# Redesigning a minibinder against a Bacteroides endonuclease

The target was an endonuclease from Bacteroides.

Target sequence: MKDKDFKRLEHKYKNYRKYSDGKEIAYGYRPDYVLYQEKEYIIFEFESGSSRKTFVGDMIKAAHFLRNERSGILVLVISLTEKVRDIASIAAHLRPYFEWVKNITKLNKIYIIDINAYYNGQRTLEVELPEFLEQVVMID

Starting minibinder: QHSSSSEDDDAEVERQARRFERRARGSGGESSAKYRRYRRLLRNYRTSTNPESKALLRRLLRRLAQ

The predicted pose of the binder on its target:
């Protein structure tokens, strides 16, 4: 799956509306997809063939955006590779860094999910519904 | 509204998990998609620090174990 294909999927969380589908929403920050309602944001990043440094970068940029009046959730959708075969290992890598940003930002939660669990070729799972929660590793 | 200590809730979850894992082991179901989903929810429960998230995960764990 390409980044443009991911941006064209229907990403769902309650009745939140699309805020962005890859546009710059702050200086130097272009997440792949964003839903929002009022001051609550759901930020989606699709990563294929990416390093652990990339995941830390995704988290830091999301945490930096979710300051002051903005709060929300980061959803990392991962295309697994031979090198990164397990979403739990990504979560373990992120957790120490999340503990730092959690205390000084309003990044409240990270979900990590395999693209093949998130999207079945026809539909995506809605964030935080039971089907979704059964497929993720959660950091809060 | 119910009031329950977090120790009691955690103990109940762990008892249920032991029962579920014994059943899966005895039936050869440890490779099943249901078992993998259960283990993932249980990991999320064990690492969560948010009471609302833990309450939701407890409900999902009970439902999936049935």
């Amino acid at each position: 799956m390409k980044d443009k294909d991911f941006k064209r999927l229907e990403h769902k969380y309650k009745n939140y509306r699309k805020y962005s589908d890859g546009k710059e929403i702050a200086y130097g920050y272009r997440p792949d997809y964003v839903l929002y309602q009022e001051k609550e944001y759901i930020i989606f990043e699709f990563e294929s063939g990416s390093s652990r440094k990339t995941f830390v970068g995704d988290m830091i940029k999301a945490a930096h955006f979710l300051r002051n009046e903005r709060s929300g959730i980061l959803v990392l959708v991962i295309s697994l590779t031979e090198k990164v075969r397990d979403i739990a290992s990504i979560a373990a890598h992120l957790r120490p860094y999340f503990e730092w940003v959690k205390n000084i930002t309003k990044l409240n939660k990270i979900y990590i999910i395999d693209i093949n669990a998130y999207y079945n070729g026809q539909r995506t799972l809605e964030v935080e519904l039971p089907e979704f929660l059964e497929q993720v590793v959660m950091i809060d | 509204q119910h009031s329950s200590s977090s120790e009691d809730d955690d103990a109940e979850v762990e008892r249920q998990a032991r029962r579920f894992e014994r059943r899966a082991r005895g039936s050869g179901g440890e490779s099943s998609a249901k078992y993998r989903r259960y283990r993932r929810l249980l990991r999320n429960y064990r690492t969560s620090t948010n009471p609302e998230s833990k309450a939701l995960l407890r409900r999902l764990l009970r439902r999936l174990a049935q």

Every structure and every effect on binding described here came from a computational prediction, not a measurement.

## Trial 1: R37K/N44D

Both substitutions were in the binder's second helix. R37 formed a salt bridge with target E134, while N44 hydrogen-bonded to the backbone of V136 and M138 and rested against V137 and M138.

Introducing R37K/N44D gave far looser predicted binding, and the starting design stayed. The variant could not be placed reliably on the target. Lysine keeps arginine's charge, but aspartate loses asparagine's ability to donate hydrogen bonds, making N44D the likelier suspect.

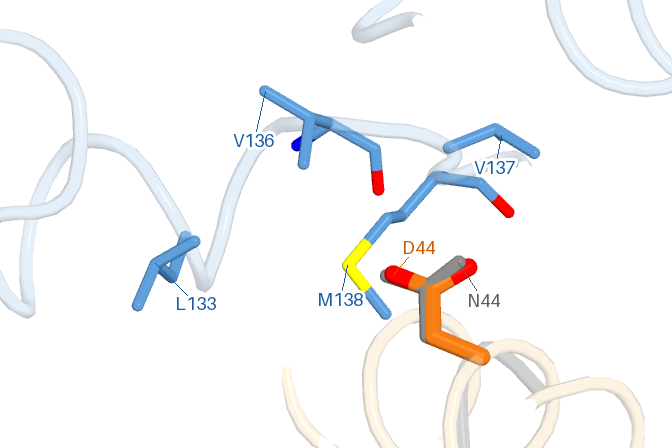
N44D laid onto the earlier pose beside target L133, V136, V137 and M138, with the old side chain gray, the new one orange and target residues blue. Only one of the repeated predictions is pictured each time, with dashes for its possible hydrogen bonds; the text counts only contacts that most of the models share.

## Trial 2: G29L

Binder G29 sat in a loop and had no lasting contact with the target.

Here G29L kept predicted binding about steady and was not carried forward. The leucine made no lasting contact either, so its greasy side chain apparently had nothing to offer the interface.

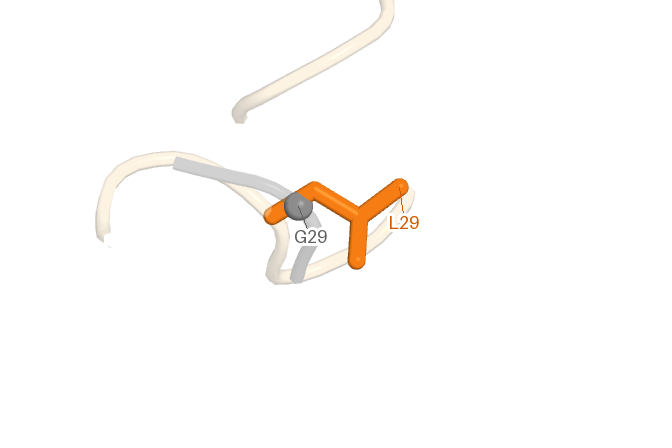
G29L, with no target residue close enough to draw.

## Trial 3: A24M/R40A/R43Y

Binder A24, in the first helix, had no regular target contact. In the second helix, R40 lay against target Q135 and V136, and R43 only grazed A88.

Once A24M/R40A/R43Y was introduced, the design became a tighter binder in the prediction, and the best design so far. Y43 settled against V137, A40 just brushed E134, and M24 stayed out of the interface. An aromatic ring is a plausible partner for a nonpolar valine, though the gain belonged to the three substitutions together.

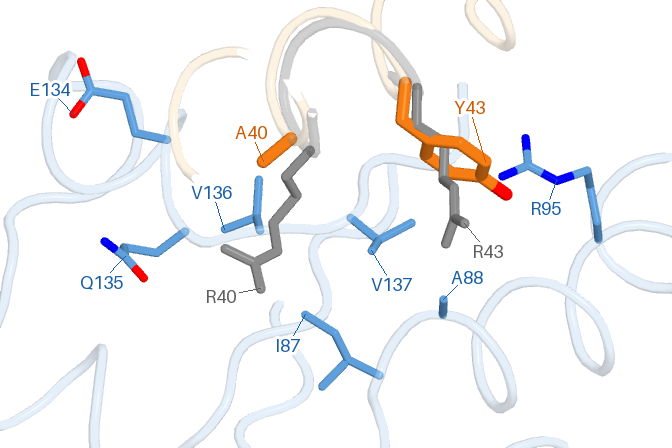
R40A and R43Y near target A88 and E134 through V137.

## Trial 4: R37H/N44P

Binder R37 still paired with target E134, and N44 still held the backbone of V136 and M138.

With R37H/N44P, the model showed far looser binding and no dependable bound position, so the pair was dropped. Histidine is shorter than arginine and mostly uncharged, while proline disrupts helices and has no side chain hydrogen bonds to offer. Either could have been responsible.

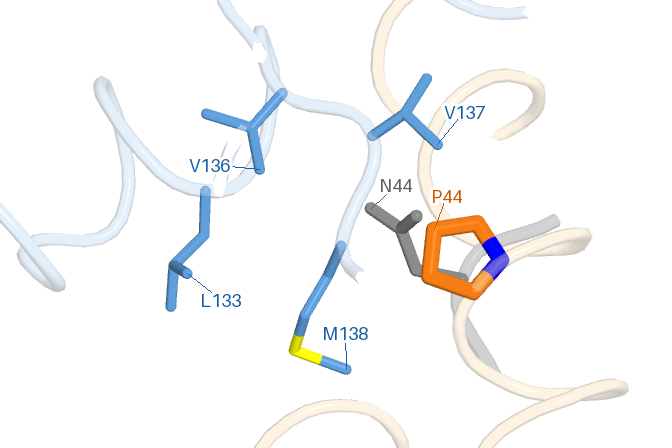
N44P laid onto the earlier pose beside target V136, V137 and M138.

## Trial 5: A40N

Binder A40, introduced in trial 3, made only glancing contact with target E134.

Here A40N raised predicted binding, giving a new best design so far. The asparagine hydrogen-bonded to the backbone of E134. Its short amide probably reached a polar group that alanine's methyl could not use.

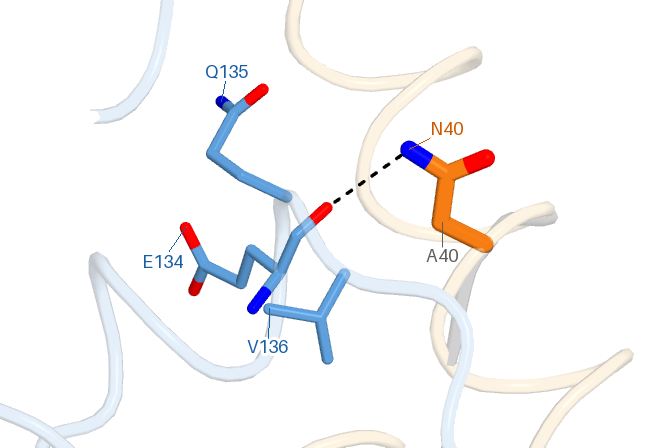
A40N beside target E134, Q135 and V136.

## Trial 6: S48P/L64R

Binder S48, in the loop between the second and third helices, hydrogen-bonded to target D140. L64, in the third helix, skimmed E134.

Once S48P/L64R was introduced, the design became a weaker predicted binder and was set aside. R64 gained a salt bridge with E134, and binder N50 a hydrogen bond to D140. But P48 only grazed R95 and D140, binder T49 lost its hydrogen bonds to D140, and S53 left M138. Proline may have reshaped the loop at a cost the new contacts could not repay.

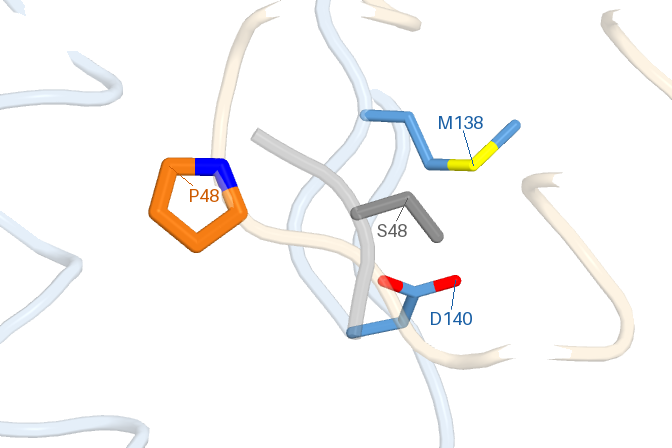
S48P near target M138 and D140.

## Trial 7: L64A

This substitution shortened binder L64, which had only a faint contact with target E134.

Introducing L64A gave looser predicted binding, so the leucine stayed. A64 had no lasting target contact, and binder N44 no longer rested against V137. Leucine may have helped position the helices, but its own contact hardly explained the loss.

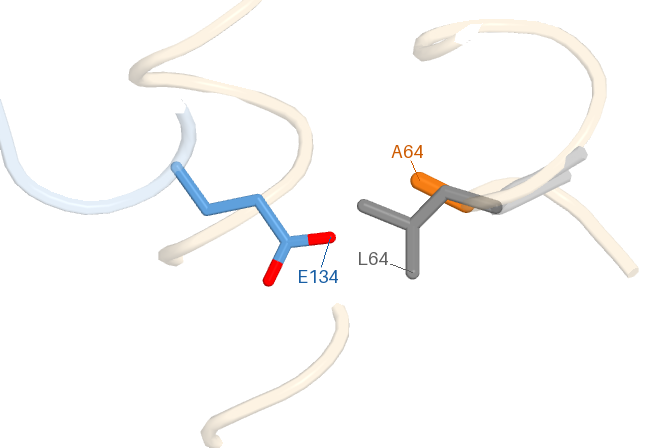
L64A near target E134.

## Trial 8: L41V/N50D/S53I

Binder L41 nestled against target L133 and E134, and N50, in the loop, lay against D140. S53, in the third helix, touched M138 and hydrogen-bonded to D140.

Here L41V/N50D/S53I lowered predicted binding sharply and was discarded. V41 kept E134 but lost L133, and I53 kept M138 but lost the hydrogen bond. D50 formed a salt bridge with K109 while sitting near the like-charged D140, and binder N40 gained a hydrogen bond to the V136 backbone. The lost contacts and charge repulsion could all have contributed.

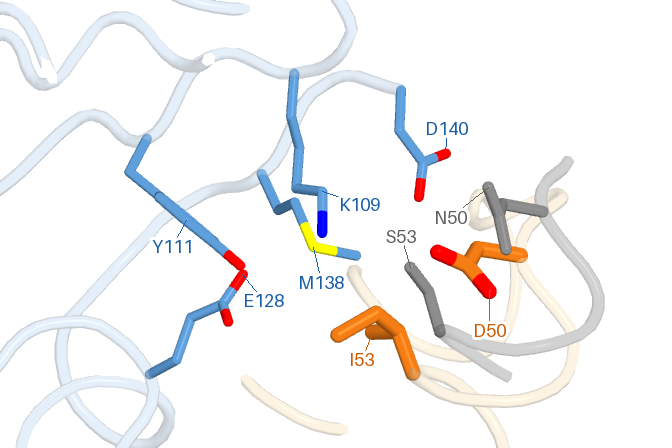
S53I and N50D near target K109, M138 and D140.

## Trial 9: N44A

Binder N44, bonded to the backbone of target V136 and M138, was the only residue changed.

Once N44A was introduced, the design became a far weaker binder in the model, with no convincing placement on the target. It was not kept. Alanine suits helices well, so the loss most likely came from removing the amide. Asparagine can both donate and accept hydrogen bonds, a good match for an exposed stretch of backbone.

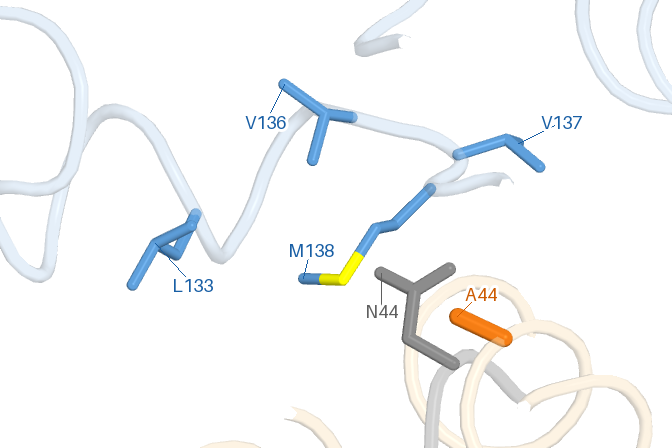
N44A beside target V136, V137 and M138.

## Trial 10: N40D/L41R/Y43T

Along the binder's second helix, N40 bonded to the backbone of target E134, L41 contacted L133 and E134, and Y43 leaned on V137.

With N40D/L41R/Y43T came far looser predicted binding and no trustworthy complex, leaving the best design so far unchanged. The variant put an acid beside E134, a charge beside nonpolar L133 and a small side chain in place of the ring. Any of these could have hurt.

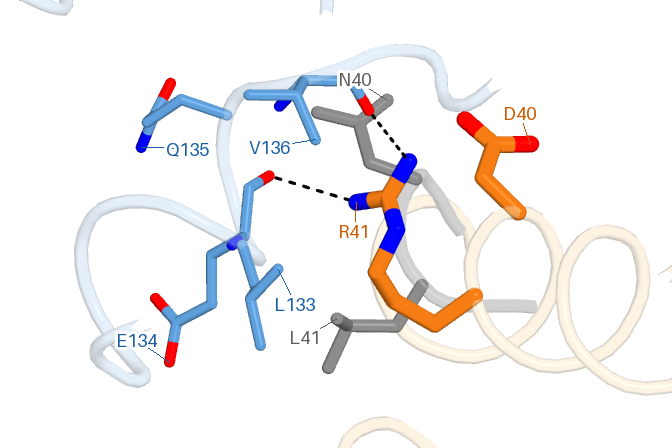
L41R and N40D near target L133, E134, Q135 and V136.

## Trial 11: L41M/N44I

Binder L41 sat against target L133 and E134, one helical turn from N44 and its bonds to the V136 and M138 backbone.

Here L41M/N44I lowered predicted binding greatly and was rejected. The bound arrangement was too uncertain to read. Methionine is a fairly mild replacement for leucine, whereas isoleucine's side chain cannot hydrogen-bond, so N44I probably did much of the damage.

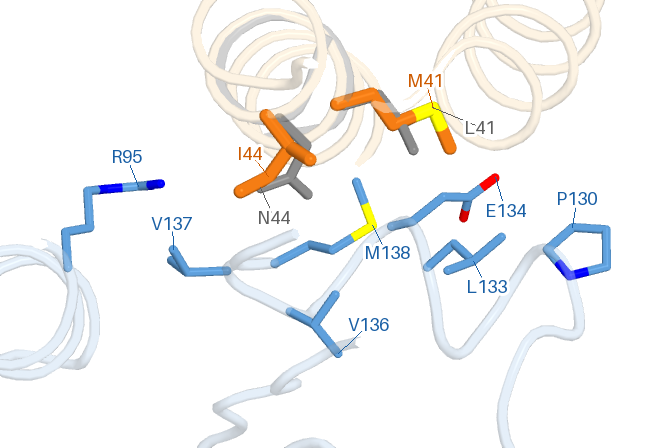
N44I and L41M laid onto the earlier pose near target L133, E134, V136 and M138.

## Trial 12: S4R/N44T/L64E

Binder S4, near the N-terminus, had no regular target contact. N44 held the target backbone at V136 and M138, and L64 brushed E134.

Once S4R/N44T/L64E was introduced, the design became a much weaker predicted binder and was dropped. No reliable placement emerged. Threonine removed the amide at position 44, and E64 may have repelled E134, but this trial could not separate the effects.

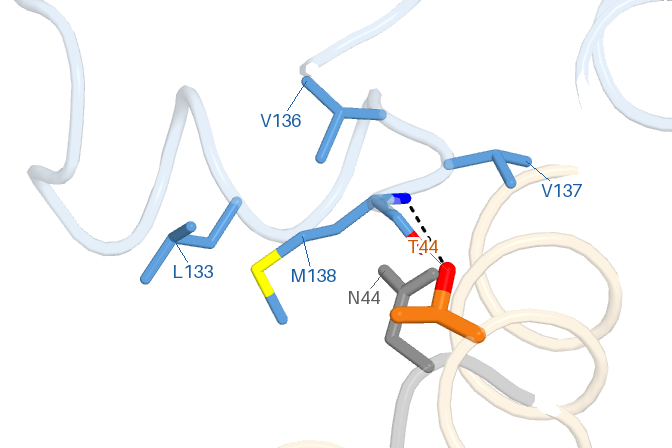
N44T near target L133, V136, V137 and M138.

## Trial 13: N44T

This time binder N44, with its hydrogen bonds to target V136 and M138, became threonine with no other change.

Introducing N44T gave far looser predicted binding, again without a dependable complex, and asparagine stayed. This substitution alone was therefore enough to account for trial 12. Threonine is polar, but its short, branched side chain probably could not reproduce the amide's geometry.

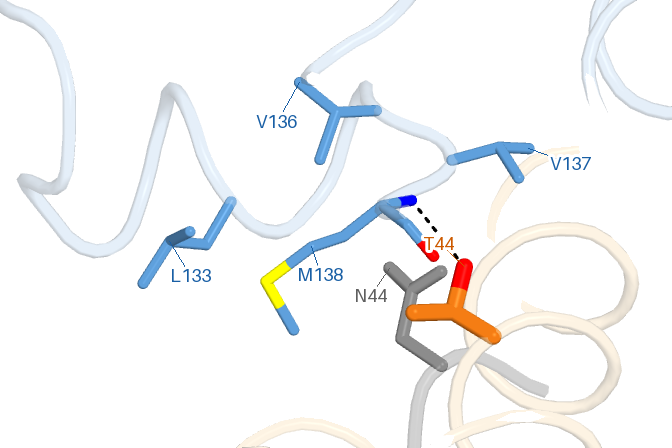
N44T on its own, beside target V136, V137 and M138.

## Trial 14: S53D/L56V

In the binder's third helix, S53 touched target M138 and hydrogen-bonded to D140, while L56 lay against L133.

Here S53D/L56V raised predicted binding and became the best design so far. D53 kept the M138 contact and formed a salt bridge with K109, although it sat close to the negative D140. V56 only skimmed L133. The new charge pair plausibly outweighed the repulsion and the thinner nonpolar contact, but neither substitution was tested alone.

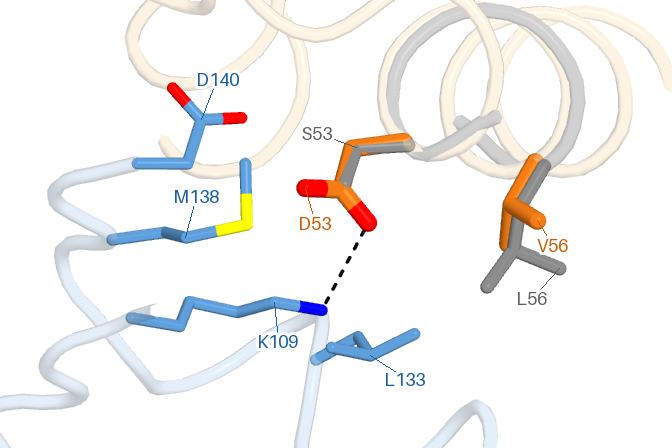
S53D and L56V near target K109, L133, M138 and D140.

## Trial 15: N44S/D53M

Binder N44 bridged the backbone of target V136 and M138, and the new D53 paired with K109 and touched M138.

Once N44S/D53M was introduced, the design became a weaker binder in the prediction and was not kept. S44 retained its contact and backbone hydrogen bond with M138 but lost V136 and V137. M53 still touched M138, without the salt bridge. Binder R37 and N40 both let go of E134, with N40 moving against I87 and V137, while L60 picked up a contact with E134. Unbranched serine may have filled part of asparagine's role where threonine could not, although the surrounding sequence also differed.

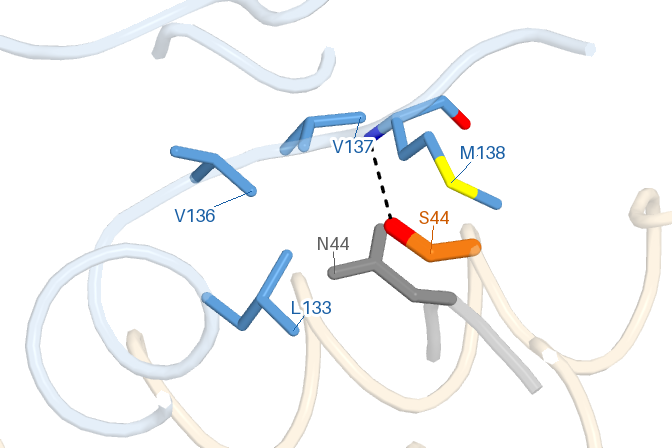
N44S beside target V136, V137 and M138.

## Trial 16: R37Q/L41F/Y43N

Binder R37 formed its salt bridge with target E134, L41 contacted L133 and E134, and Y43 rested on V137.

With R37Q/L41F/Y43N, the model gave far looser binding and no credible docked position, so the variant was dropped. Losing the charge at 37, crowding position 41 and removing the ring at 43 were all possible causes.

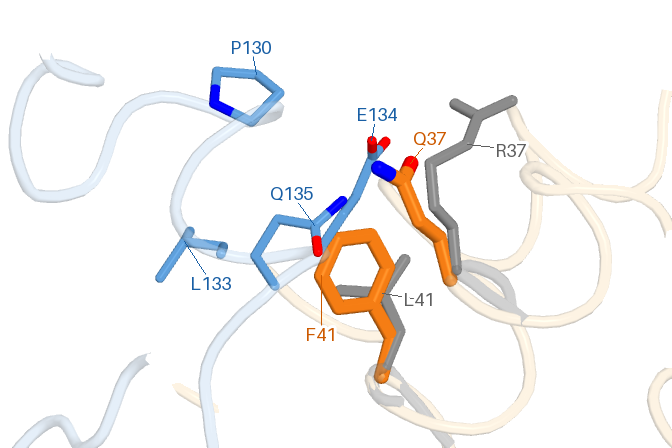
L41F and R37Q laid onto the earlier pose near target P130, L133, E134 and Q135.

## The final design and what the target wants

The best design overall came from trial 14 and carried A24M/R40N/R43Y/S53D/L56V. It was predicted to bind far better than the starting design, with a confidently modelled interface.

Final sequence: QHSSSSEDDDAEVERQARRFERRMRGSGGESSAKYRRYRNLLYNYRTSTNPEDKAVLRRLLRRLAQ

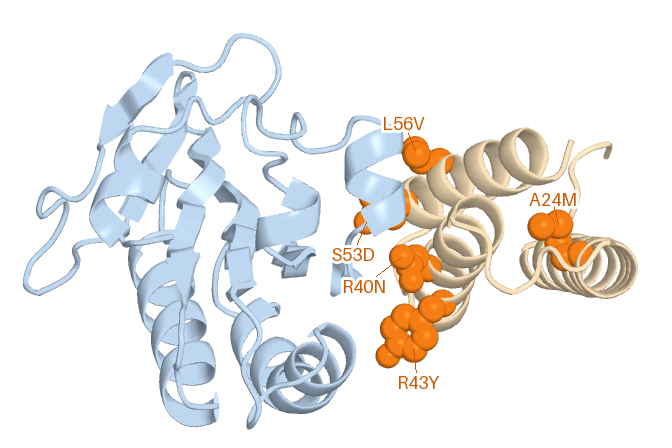
The final complex, with the target pale blue, the binder pale orange and the side chains that differ from the start as orange spheres.

The predictions favored a binder that follows the target's C-terminal stretch, from P130 to D140, and hydrogen-bonds to its backbone. Asparagine at binder position 44, facing V136 and M138, had the strongest support, since every variant replacing it fared worse. Asparagine also beat alanine at position 40, where it reached the E134 backbone.

Around these, the favored design placed nonpolar L41 and L60 against target L133 and the ring of Y43 against V137. It paired binder R37 with target E134 and binder D53 with target K109, and held D140 through the loop residues S48, T49 and N50. Evidence for these choices came from combined substitutions or modelled contacts, so it was less direct.

The predictions argued most clearly against replacing binder N44 or trimming L64 to alanine, and more tentatively against proline at 48 or changes to R37 and L41. They also suggested that a new salt bridge is no guarantee, as those from R64 and D50 appeared in variants that lost other contacts and fared worse overall.